The target is a lectin from Pentapetalae, possibly one domain of it: MEYSHEHRDGHSNPHRKAESSHVEVDPNHQGSFKVPIKALNIIWGNDPRFWQLISLSEEETQLTGFKDGAVLLQVNWIEVTGKVISSNFSKEAPASKYEIYYIVKFKVDAFGWHSVPIKFKVRINGEETVKSMNLESYREKNDVWHEIPGGEFSVVNESTAGNVEFGVFEVESDWWKGGMVLAGIKIKPKVDY

The starting binder is a nanobody, numbered sequentially along its chain: EVQLVESGGGVVQPGGSLRLSCAASGFAFRRNPMYWYRQAAGIERELIASISVKGSTDYVDSVKGRFTISRDNSENTMYLQMNSLRAEDTGLYYCARPRLSRDLSPESNTYWGQGTLVTVSS

The two are predicted to dock like this:
Amino acid sequence: MEYSHEHRDGHSNPHRKAESSHVEVDPNHQGSFKVPIKALNIIWGNDPRFWQLISLSEEETQLTGFKDGAVLLQVNWIEVTGKVISSNFSKEAPASKYEIYYIVKFKVDAFGWHSVPIKFKVRINGEETVKSMNLESYREKNDVWHEIPGGEFSVVNESTAGNVEFGVFEVESDWWKGGMVLAGIKIKPKVDY
Amino acid sequence: EVQLVESGGGVVQPGGSLRLSCAASGFAFRRNPMYWYRQAAGIERELIASISVKGSTDYVDSVKGRFTISRDNSENTMYLQMNSLRAEDTGLYYCARPRLSRDLSPESNTYWGQGTLVTVSS
């Protein structure tokens, strides 16, 4: 365990900053976007006591659409955020409604998810919506990848679409949680049928 | 209301052993990682050992192989077995319950015990 003073010299930031703000077009699903781990801000995400970055297997990459994952080992502060920029919505096959899915798996030894709800937030055009959900039902089906619906937003006019910010949060309790693997976030057009 | 009470310190000769205890109350002990720190006179506290919620352990190099951290969740107690003690191990030993936030100042967010003194002298 390293001496905590030395982190103040600026050589290591325990928080993982997004390396890129743009999203990738999903070649398998027209109008969809993928937000990989490298495009996410993860509070404490650079500290191996709390998070571990991993490469996903070929099978997992095929199932999830992502090459890497972030393993949540244990924290009492969940804060993972990302954004998509307005130019992504004006390009190919734009839709008026989108849903945000968090692509996660729970290990068999996952813990703490029964204890508190998890908040999913979406901000567009200065307005924020919050969806609160207890994830224990997903945790109970361990070792399979889930697409958890973590909010939605509407783009009324392509010329007025701003940046869409989103994230998953648990910052209100002292309750430690762990055993979740995040592969990334998918933003999909919402089909009315 | 969080309380951490260390015990087991004392005076011991070089090469000797001590077992420290940390009795915890006021929180769900088994659902928290726990840490041991030590502080020699005139220097800042040093994290020396940690145990995760799932029981995984980690140590700084200076104590690895000599110290063993453990926990008994049924007794809400953490332990530090210290073997092959050296003069440089002298100091005040604290147990701690870490608490994360966005803030990079862990002392303001961590719950500390009062410490137990270990003196290694010939």

All structures and binding effects described here are computer predictions, not measurements.

## Step 1: Positions 33, 58, 97 and 100

Does putting asparagine in place of the binder's Pro33, glutamate in place of Asp58, tyrosine in place of Arg97 and histidine in place of Leu100 reduce affinity?

Prediction: Yes, sharply, so the starting sequence remains the working design. Leu100 sits among the target's Trp44, Phe50, Val75 and Trp176, and Pro33 rests against target Gln74 and Trp176. The variant cannot be placed reliably. Polar replacements may suit this largely hydrophobic surface poorly, but no single mutation can be blamed.

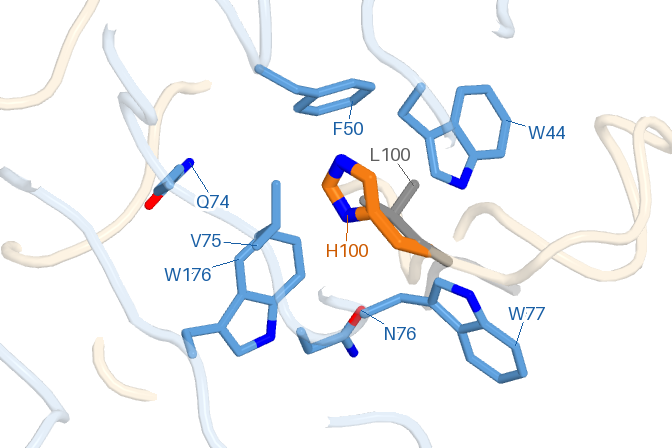
Histidine (orange, new) in place of Leu100 (gray, old), with target residues in blue, including Trp44, Phe50 and Trp176. Each close-up shows one of several predicted models, with close polar atoms joined by dashes; the description keeps to bonds found in a majority of the models.

## Step 2: Positions 50, 97, 99 and 103

Assume arginine in place of Ser50, methionine in place of Arg97, proline in place of Arg99 and asparagine in place of Asp103. Is binding predicted to drop?

Prediction: Yes, steeply. In the working design, Arg99 forms a salt bridge with target Asp174, which Arg97 also grazes. No dependable binding arrangement emerges for the variant. Removing both positive charges and constraining CDR3 with proline may contribute.

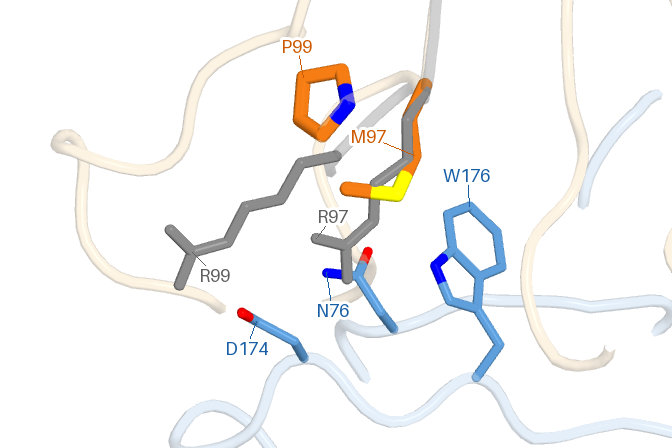
Proline in place of Arg99 and methionine in place of Arg97, overlaid on the earlier pose near target Asp174.

## Step 3: Positions 33 and 100

Would glutamine in place of Pro33 and threonine in place of Leu100 help or hurt the interaction?

Prediction: Hurt, badly. Both original residues lie against target Trp176, and without them the binder's placement becomes uncertain. Threonine is shorter and more polar than leucine, so it probably fills the target's aromatic patch less well, though the glutamine may matter too.

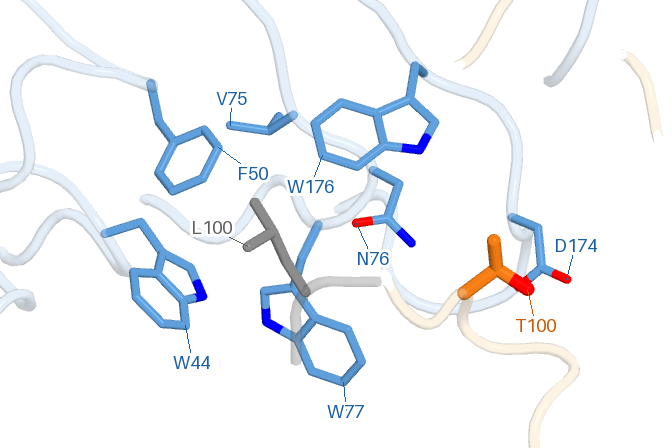
Threonine in place of Leu100, overlaid on the earlier pose beside target Trp44, Phe50 and Trp176.

## Step 4: Position 54

Does isoleucine in place of Lys54 reduce the binder's affinity?

Prediction: No, it raises it, and the mutation joins the working design. The CDR2 lysine touches target Asp109 and Phe111 and hydrogen-bonds to the Asp109 backbone. Isoleucine keeps only the Phe111 contact, suggesting that a nonpolar partner for this ring outweighs the bond. Elsewhere, binder Asp103 gains a backbone hydrogen bond to target His15, while binder Tyr35 loses its bond to target Arg49.

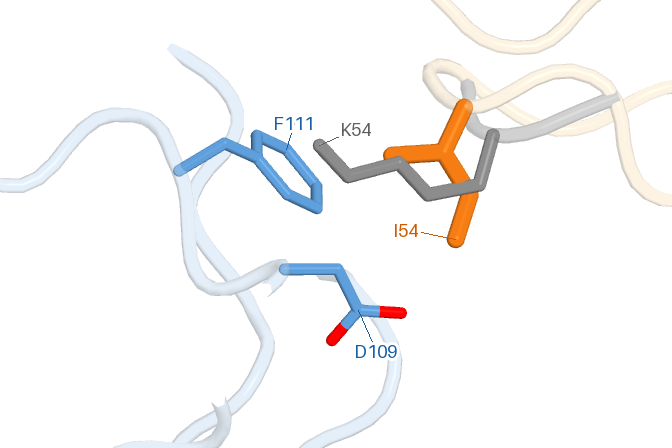
Isoleucine in place of Lys54, with target Asp109 and Phe111.

## Step 5: Positions 31 and 53

Assume aspartate in place of Arg31 and isoleucine in place of Val53. Is binding predicted to drop?

Prediction: Yes, it drops. Position 31 still meets target Trp175. Ile53 keeps target Phe111 and reaches Trp176, but its backbone hydrogen bond to Gln74 disappears as the binder shifts. Either the extra bulk or the reversed charge could be responsible.

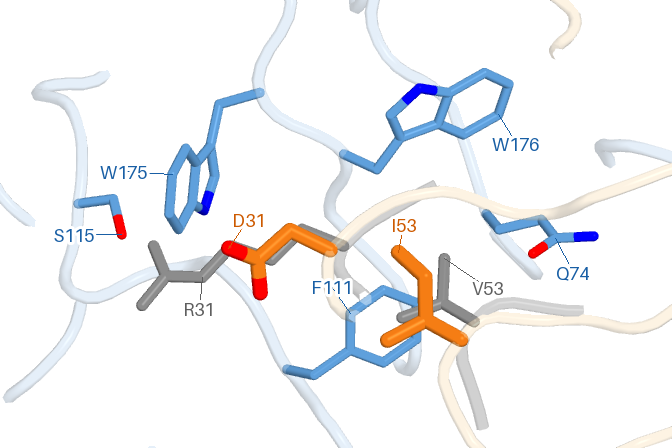
Isoleucine in place of Val53 and aspartate in place of Arg31, with target Gln74, Phe111, Trp175 and Trp176.

## Step 6: Positions 54 and 103

Would arginine in place of Ile54 and tyrosine in place of Asp103 help or hurt?

Prediction: Hurt. Position 54 trades target Phe111 for Asp109, and position 103 loses its backbone bond to target His15. New salt bridges elsewhere do not compensate. This fits a preference for nonpolar contact at Phe111, although the two mutations are not separated.

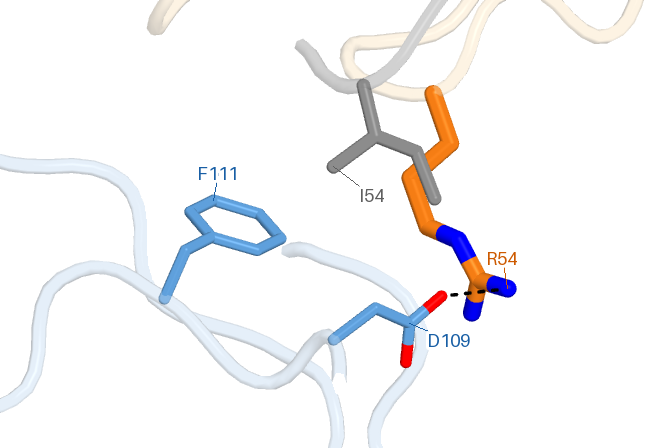
Arginine in place of Ile54, with target Asp109 and Phe111.

## Step 7: Position 97

Does glutamate in place of Arg97 reduce affinity for the target?

Prediction: Yes, it reduces it. This CDR3 arginine only brushes target Asp174, and glutamate makes no lasting contact, so direct contacts explain little. Charges act over a distance, however, and repulsion from Asp174 is a plausible cause.

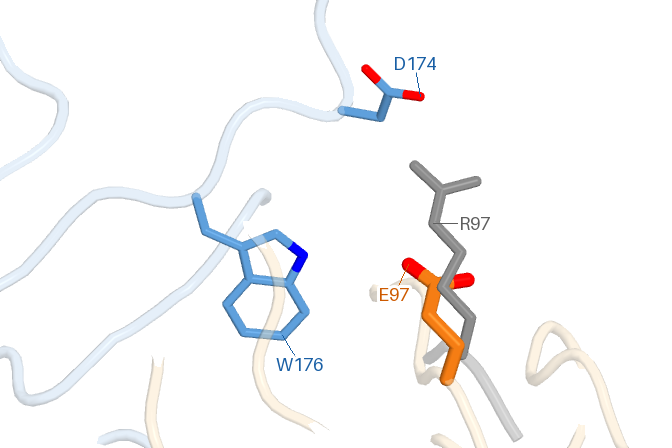
Glutamate in place of Arg97, with target Asp174 and Trp176.

## Step 8: Positions 100 and 106

Assume methionine in place of Leu100 and lysine in place of Pro106. Is binding predicted to drop?

Prediction: Yes, by a wide margin. Methionine keeps leucine's hydrophobic neighbours but lacks its backbone hydrogen bond to target Asn76. Lysine gives up proline's contact with target Trp44, and the binder moves. Together they probably unsettle how CDR3 sits on the aromatic patch.

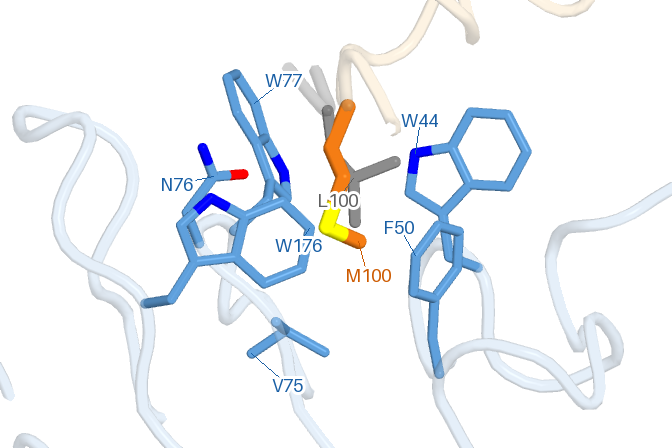
Methionine in place of Leu100, with target Trp44, Phe50, Asn76 and Trp176.

## Step 9: Position 33

Would alanine in place of Pro33 help or hurt the interaction?

Prediction: Hurt, greatly. Alanine retains target Trp176 but loses Gln74, and the backbone bonds from binder Val53 and Asp103 to the target vanish, despite polar gains elsewhere. This lone mutation suggests that proline's ring both fills space and holds CDR1 in a useful shape.

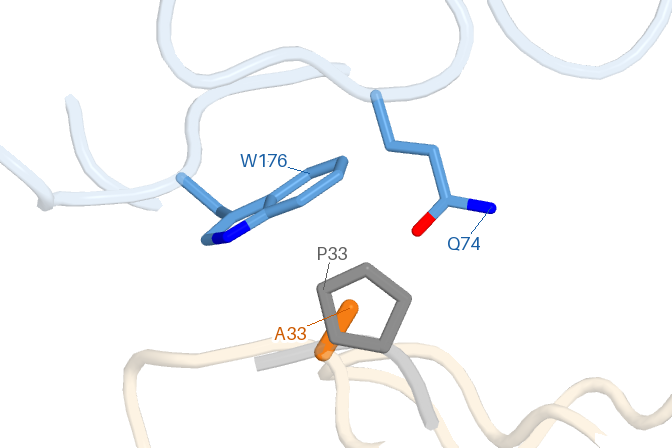
Alanine in place of Pro33, with target Gln74 and Trp176.

## Step 10: Positions 33, 50, 53 and 104

Does putting leucine in place of Pro33, tryptophan in place of Ser50, tyrosine in place of Val53 and valine in place of Leu104 reduce affinity?

Prediction: Yes, it does. Leu33 keeps proline's partners, Trp50 hydrogen-bonds to target Gln74, and Tyr53 reaches target Gly112 and Trp175. However, the binder shifts, losing hydrogen bonds to target Trp176 and His15 and the backbone bond from position 53 to Gln74. The larger residues may add contacts at the expense of overall fit.

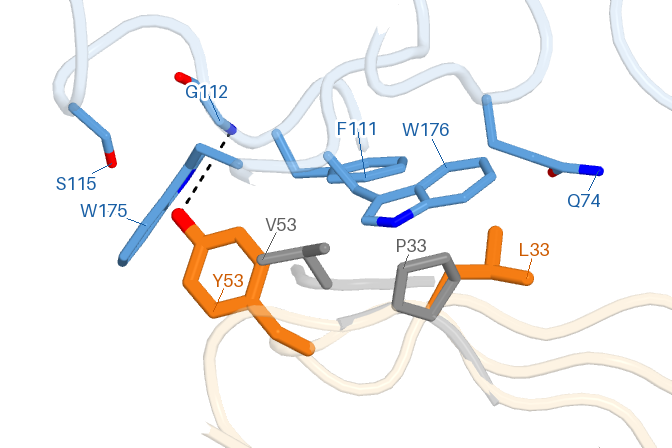
Tyrosine in place of Val53 and leucine in place of Pro33 near target Gln74, Phe111 and Trp176, with the old binder overlaid on the new pose.

## Step 11: Position 102

Assume glutamine in place of Arg102. Is binding predicted to drop?

Prediction: Yes, it falls. Glutamine preserves the contact with target Trp77 and the backbone bond to His15, but the salt bridge to Glu79 becomes an ordinary hydrogen bond, and the binder repositions. Positive charge appears to matter at this CDR3 site.

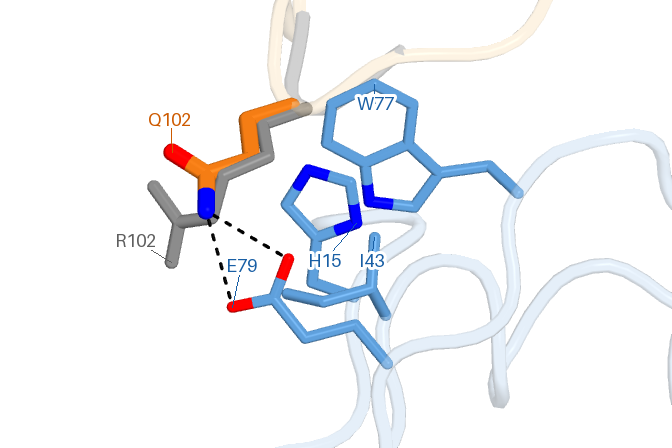
Glutamine in place of Arg102, with target His15, Trp77 and Glu79.

## Step 12: Positions 50 and 106

Would arginine in place of Ser50 and alanine in place of Pro106 help or hurt?

Prediction: Hurt, severely. Ser50 has no stable target contact, whereas arginine presses a positive charge against target Arg49. Ala106 keeps target Trp44 and adds Phe50. Repulsion is therefore the likelier explanation, though losing proline's rigidity could contribute.

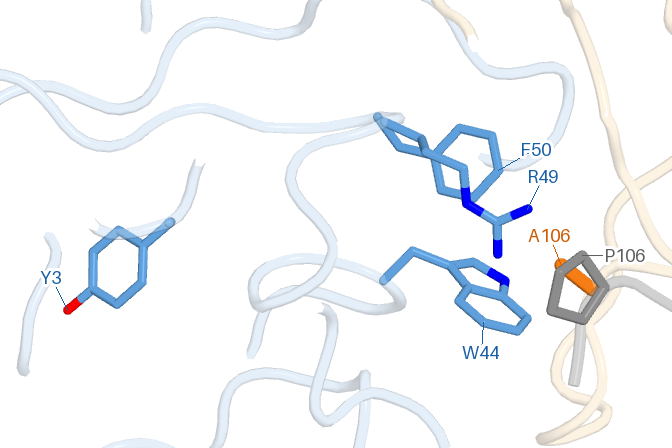
Alanine in place of Pro106, with target Trp44, Arg49 and Phe50.

## Step 13: Positions 31, 58, 59 and 105

Does putting phenylalanine in place of Arg31, methionine in place of Asp58, leucine in place of Tyr59 and phenylalanine in place of Ser105 reduce affinity?

Prediction: Yes, it lowers it. Phe31 lies against target Trp175, as arginine does. Positions 58 and 59 remain off the interface, and position 105 loses only a glancing touch with target Trp44. The contacts offer no clear explanation.

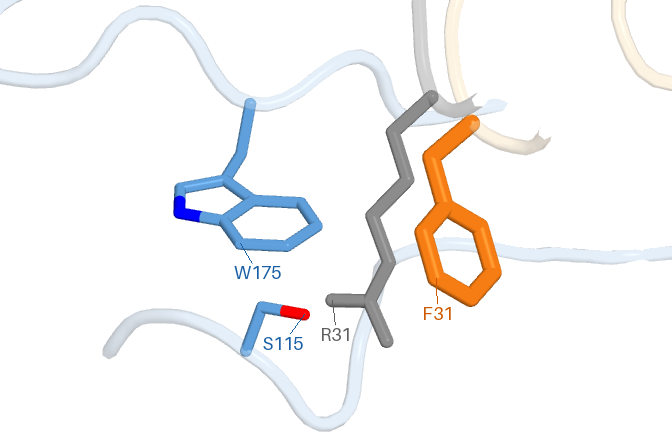
Phenylalanine in place of Arg31, with target Ser115 and Trp175.

## Step 14: Positions 52 and 103

Assume methionine in place of Ser52 and serine in place of Asp103. Is binding predicted to drop?

Prediction: No, it rises, and both mutations enter the working design. Ser52 scarcely reaches target Gln74, while the longer methionine lies against both Leu73 and Gln74. Ser103 keeps the backbone bond to target His15, and binder Arg97 gains a salt bridge with target Asp174. Added packing may help, but neither mutation is tested alone.

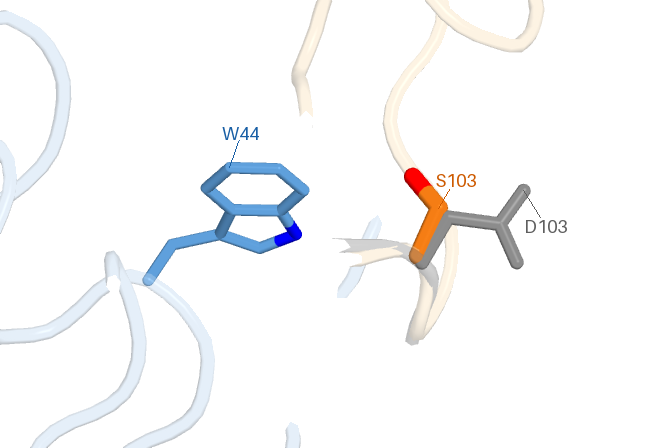
Serine in place of Asp103, with target Trp44.

## Step 15: Positions 35 and 106

Would valine in place of Tyr35 and leucine in place of Pro106 help or hurt?

Prediction: Hurt. Valine loses tyrosine's light contact with target Arg49 and Phe50, and leucine only skims target Trp44 and Phe50, where proline sits closely. The binder shifts, and its Met52 leaves target Leu73. Shrinking Tyr35 may remove support for CDR3.

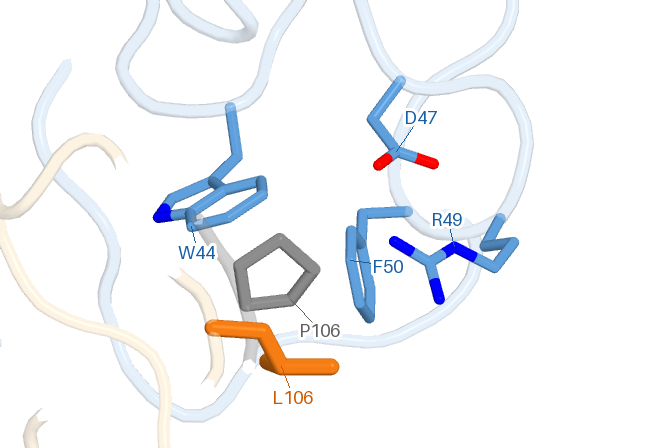
Leucine in place of Pro106, with target Trp44, Arg49 and Phe50.

## Step 16: Positions 31 and 53

In the current working design, does aspartate in place of Arg31 with isoleucine in place of Val53 reduce affinity?

Prediction: Yes, as in step 5. This time Ile53 keeps the bond to target Gln74 while adding Trp176, and Asp31 retains target Trp175, but binder Arg97 loses its salt bridge to target Asp174. Losing the Gln74 bond thus cannot explain both results; unsuitable charge or bulk might.

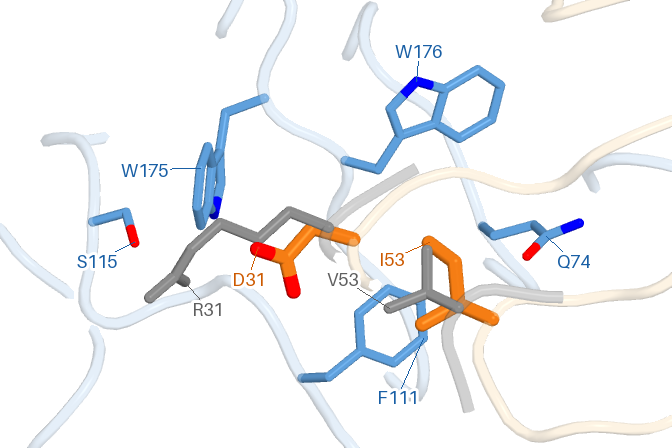
Isoleucine in place of Val53 and aspartate in place of Arg31, with target Gln74, Phe111, Trp175 and Trp176.

## Step 17: Positions 52, 54, 56 and 98

Assume serine in place of Met52, leucine in place of Ile54, isoleucine in place of Ser56 and leucine in place of Pro98. Is binding predicted to drop?

Prediction: Yes, sharply. Ser52 gives up target Leu73, while Leu54 keeps target Phe111 and adds Asp109. Leu98 gains target Phe50 and a backbone bond to Asn76, but neighbouring binder Arg99 loses its salt bridge to target Asp174. Lost methionine packing and a reshaped CDR3 may outweigh the gains.

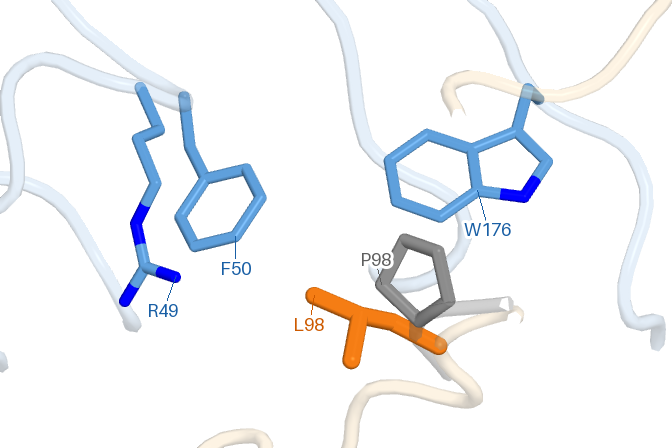
Leucine in place of Pro98, with target Arg49, Phe50 and Trp176.

## Step 18: Positions 28, 31, 58 and 106

Would threonine in place of Ala28, asparagine in place of Arg31, threonine in place of Asp58 and leucine in place of Pro106 help or hurt?

Prediction: Help, and all four are kept. Thr28 gains contact with target Trp175. Asn31 retains Trp175 and adds target Trp176, hydrogen-bonding to its backbone. Thr58 stays off the interface, and Leu106, with Tyr35 present this time, preserves packing against target Trp44 and Phe50. The new CDR1 contacts are a plausible but unisolated cause.

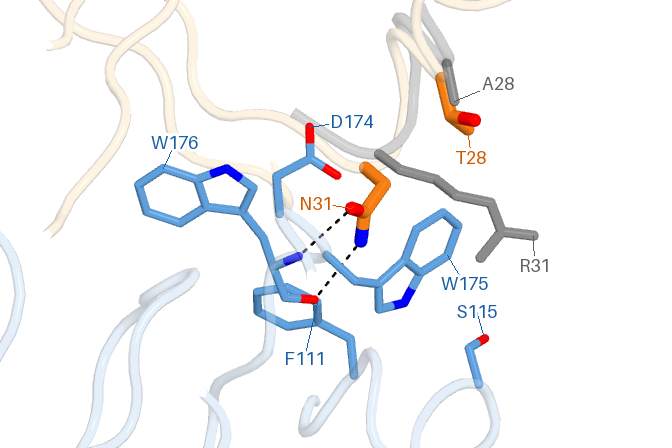
Asparagine in place of Arg31 and threonine in place of Ala28, with target Trp175 and Trp176.

## What the predictions favor

The best design overall combines steps 4, 14 and 18: EVQLVESGGGVVQPGGSLRLSCAASGFTFRNNPMYWYRQAAGIERELIASIMVIGSTTYVDSVKGRFTISRDNSENTMYLQMNSLRAEDTGLYYCARPRLSRSLSLESNTYWGQGTLVTVSS

Its interface is modelled with confidence, and it is predicted to bind far better than the starting design.

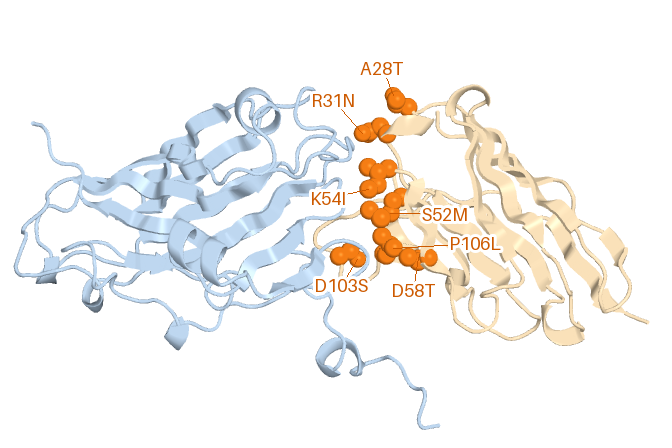
The final complex, with the target pale blue, the binder pale orange and side chains that differ from the start as orange spheres.

The predictions favor a binder that covers this target's exposed aromatic rings while preserving backbone hydrogen bonds. In CDR3, that means Leu100 among target Trp44, Phe50, Val75 and Trp176, with proline or leucine at 106. Positive residues suit the acidic sites, with binder Arg102 facing target Glu79 and binder Arg97 near target Asp174.

In CDR1, Pro33 has the clearest support, while the small polar Thr28 and Asn31 are favored as part of a group. In CDR2, nonpolar Val53 and Ile54 cover target Phe111, and Met52 reaches target Leu73.

The predictions argue against shrinking Pro33, making position 97 acidic or neutralizing position 102. Combined mutations also caution against replacing Leu100 or placing positive charge beside target Arg49. Extra contacts alone are a poor guide, since every variant here that shifts the binder's pose is predicted to bind less well.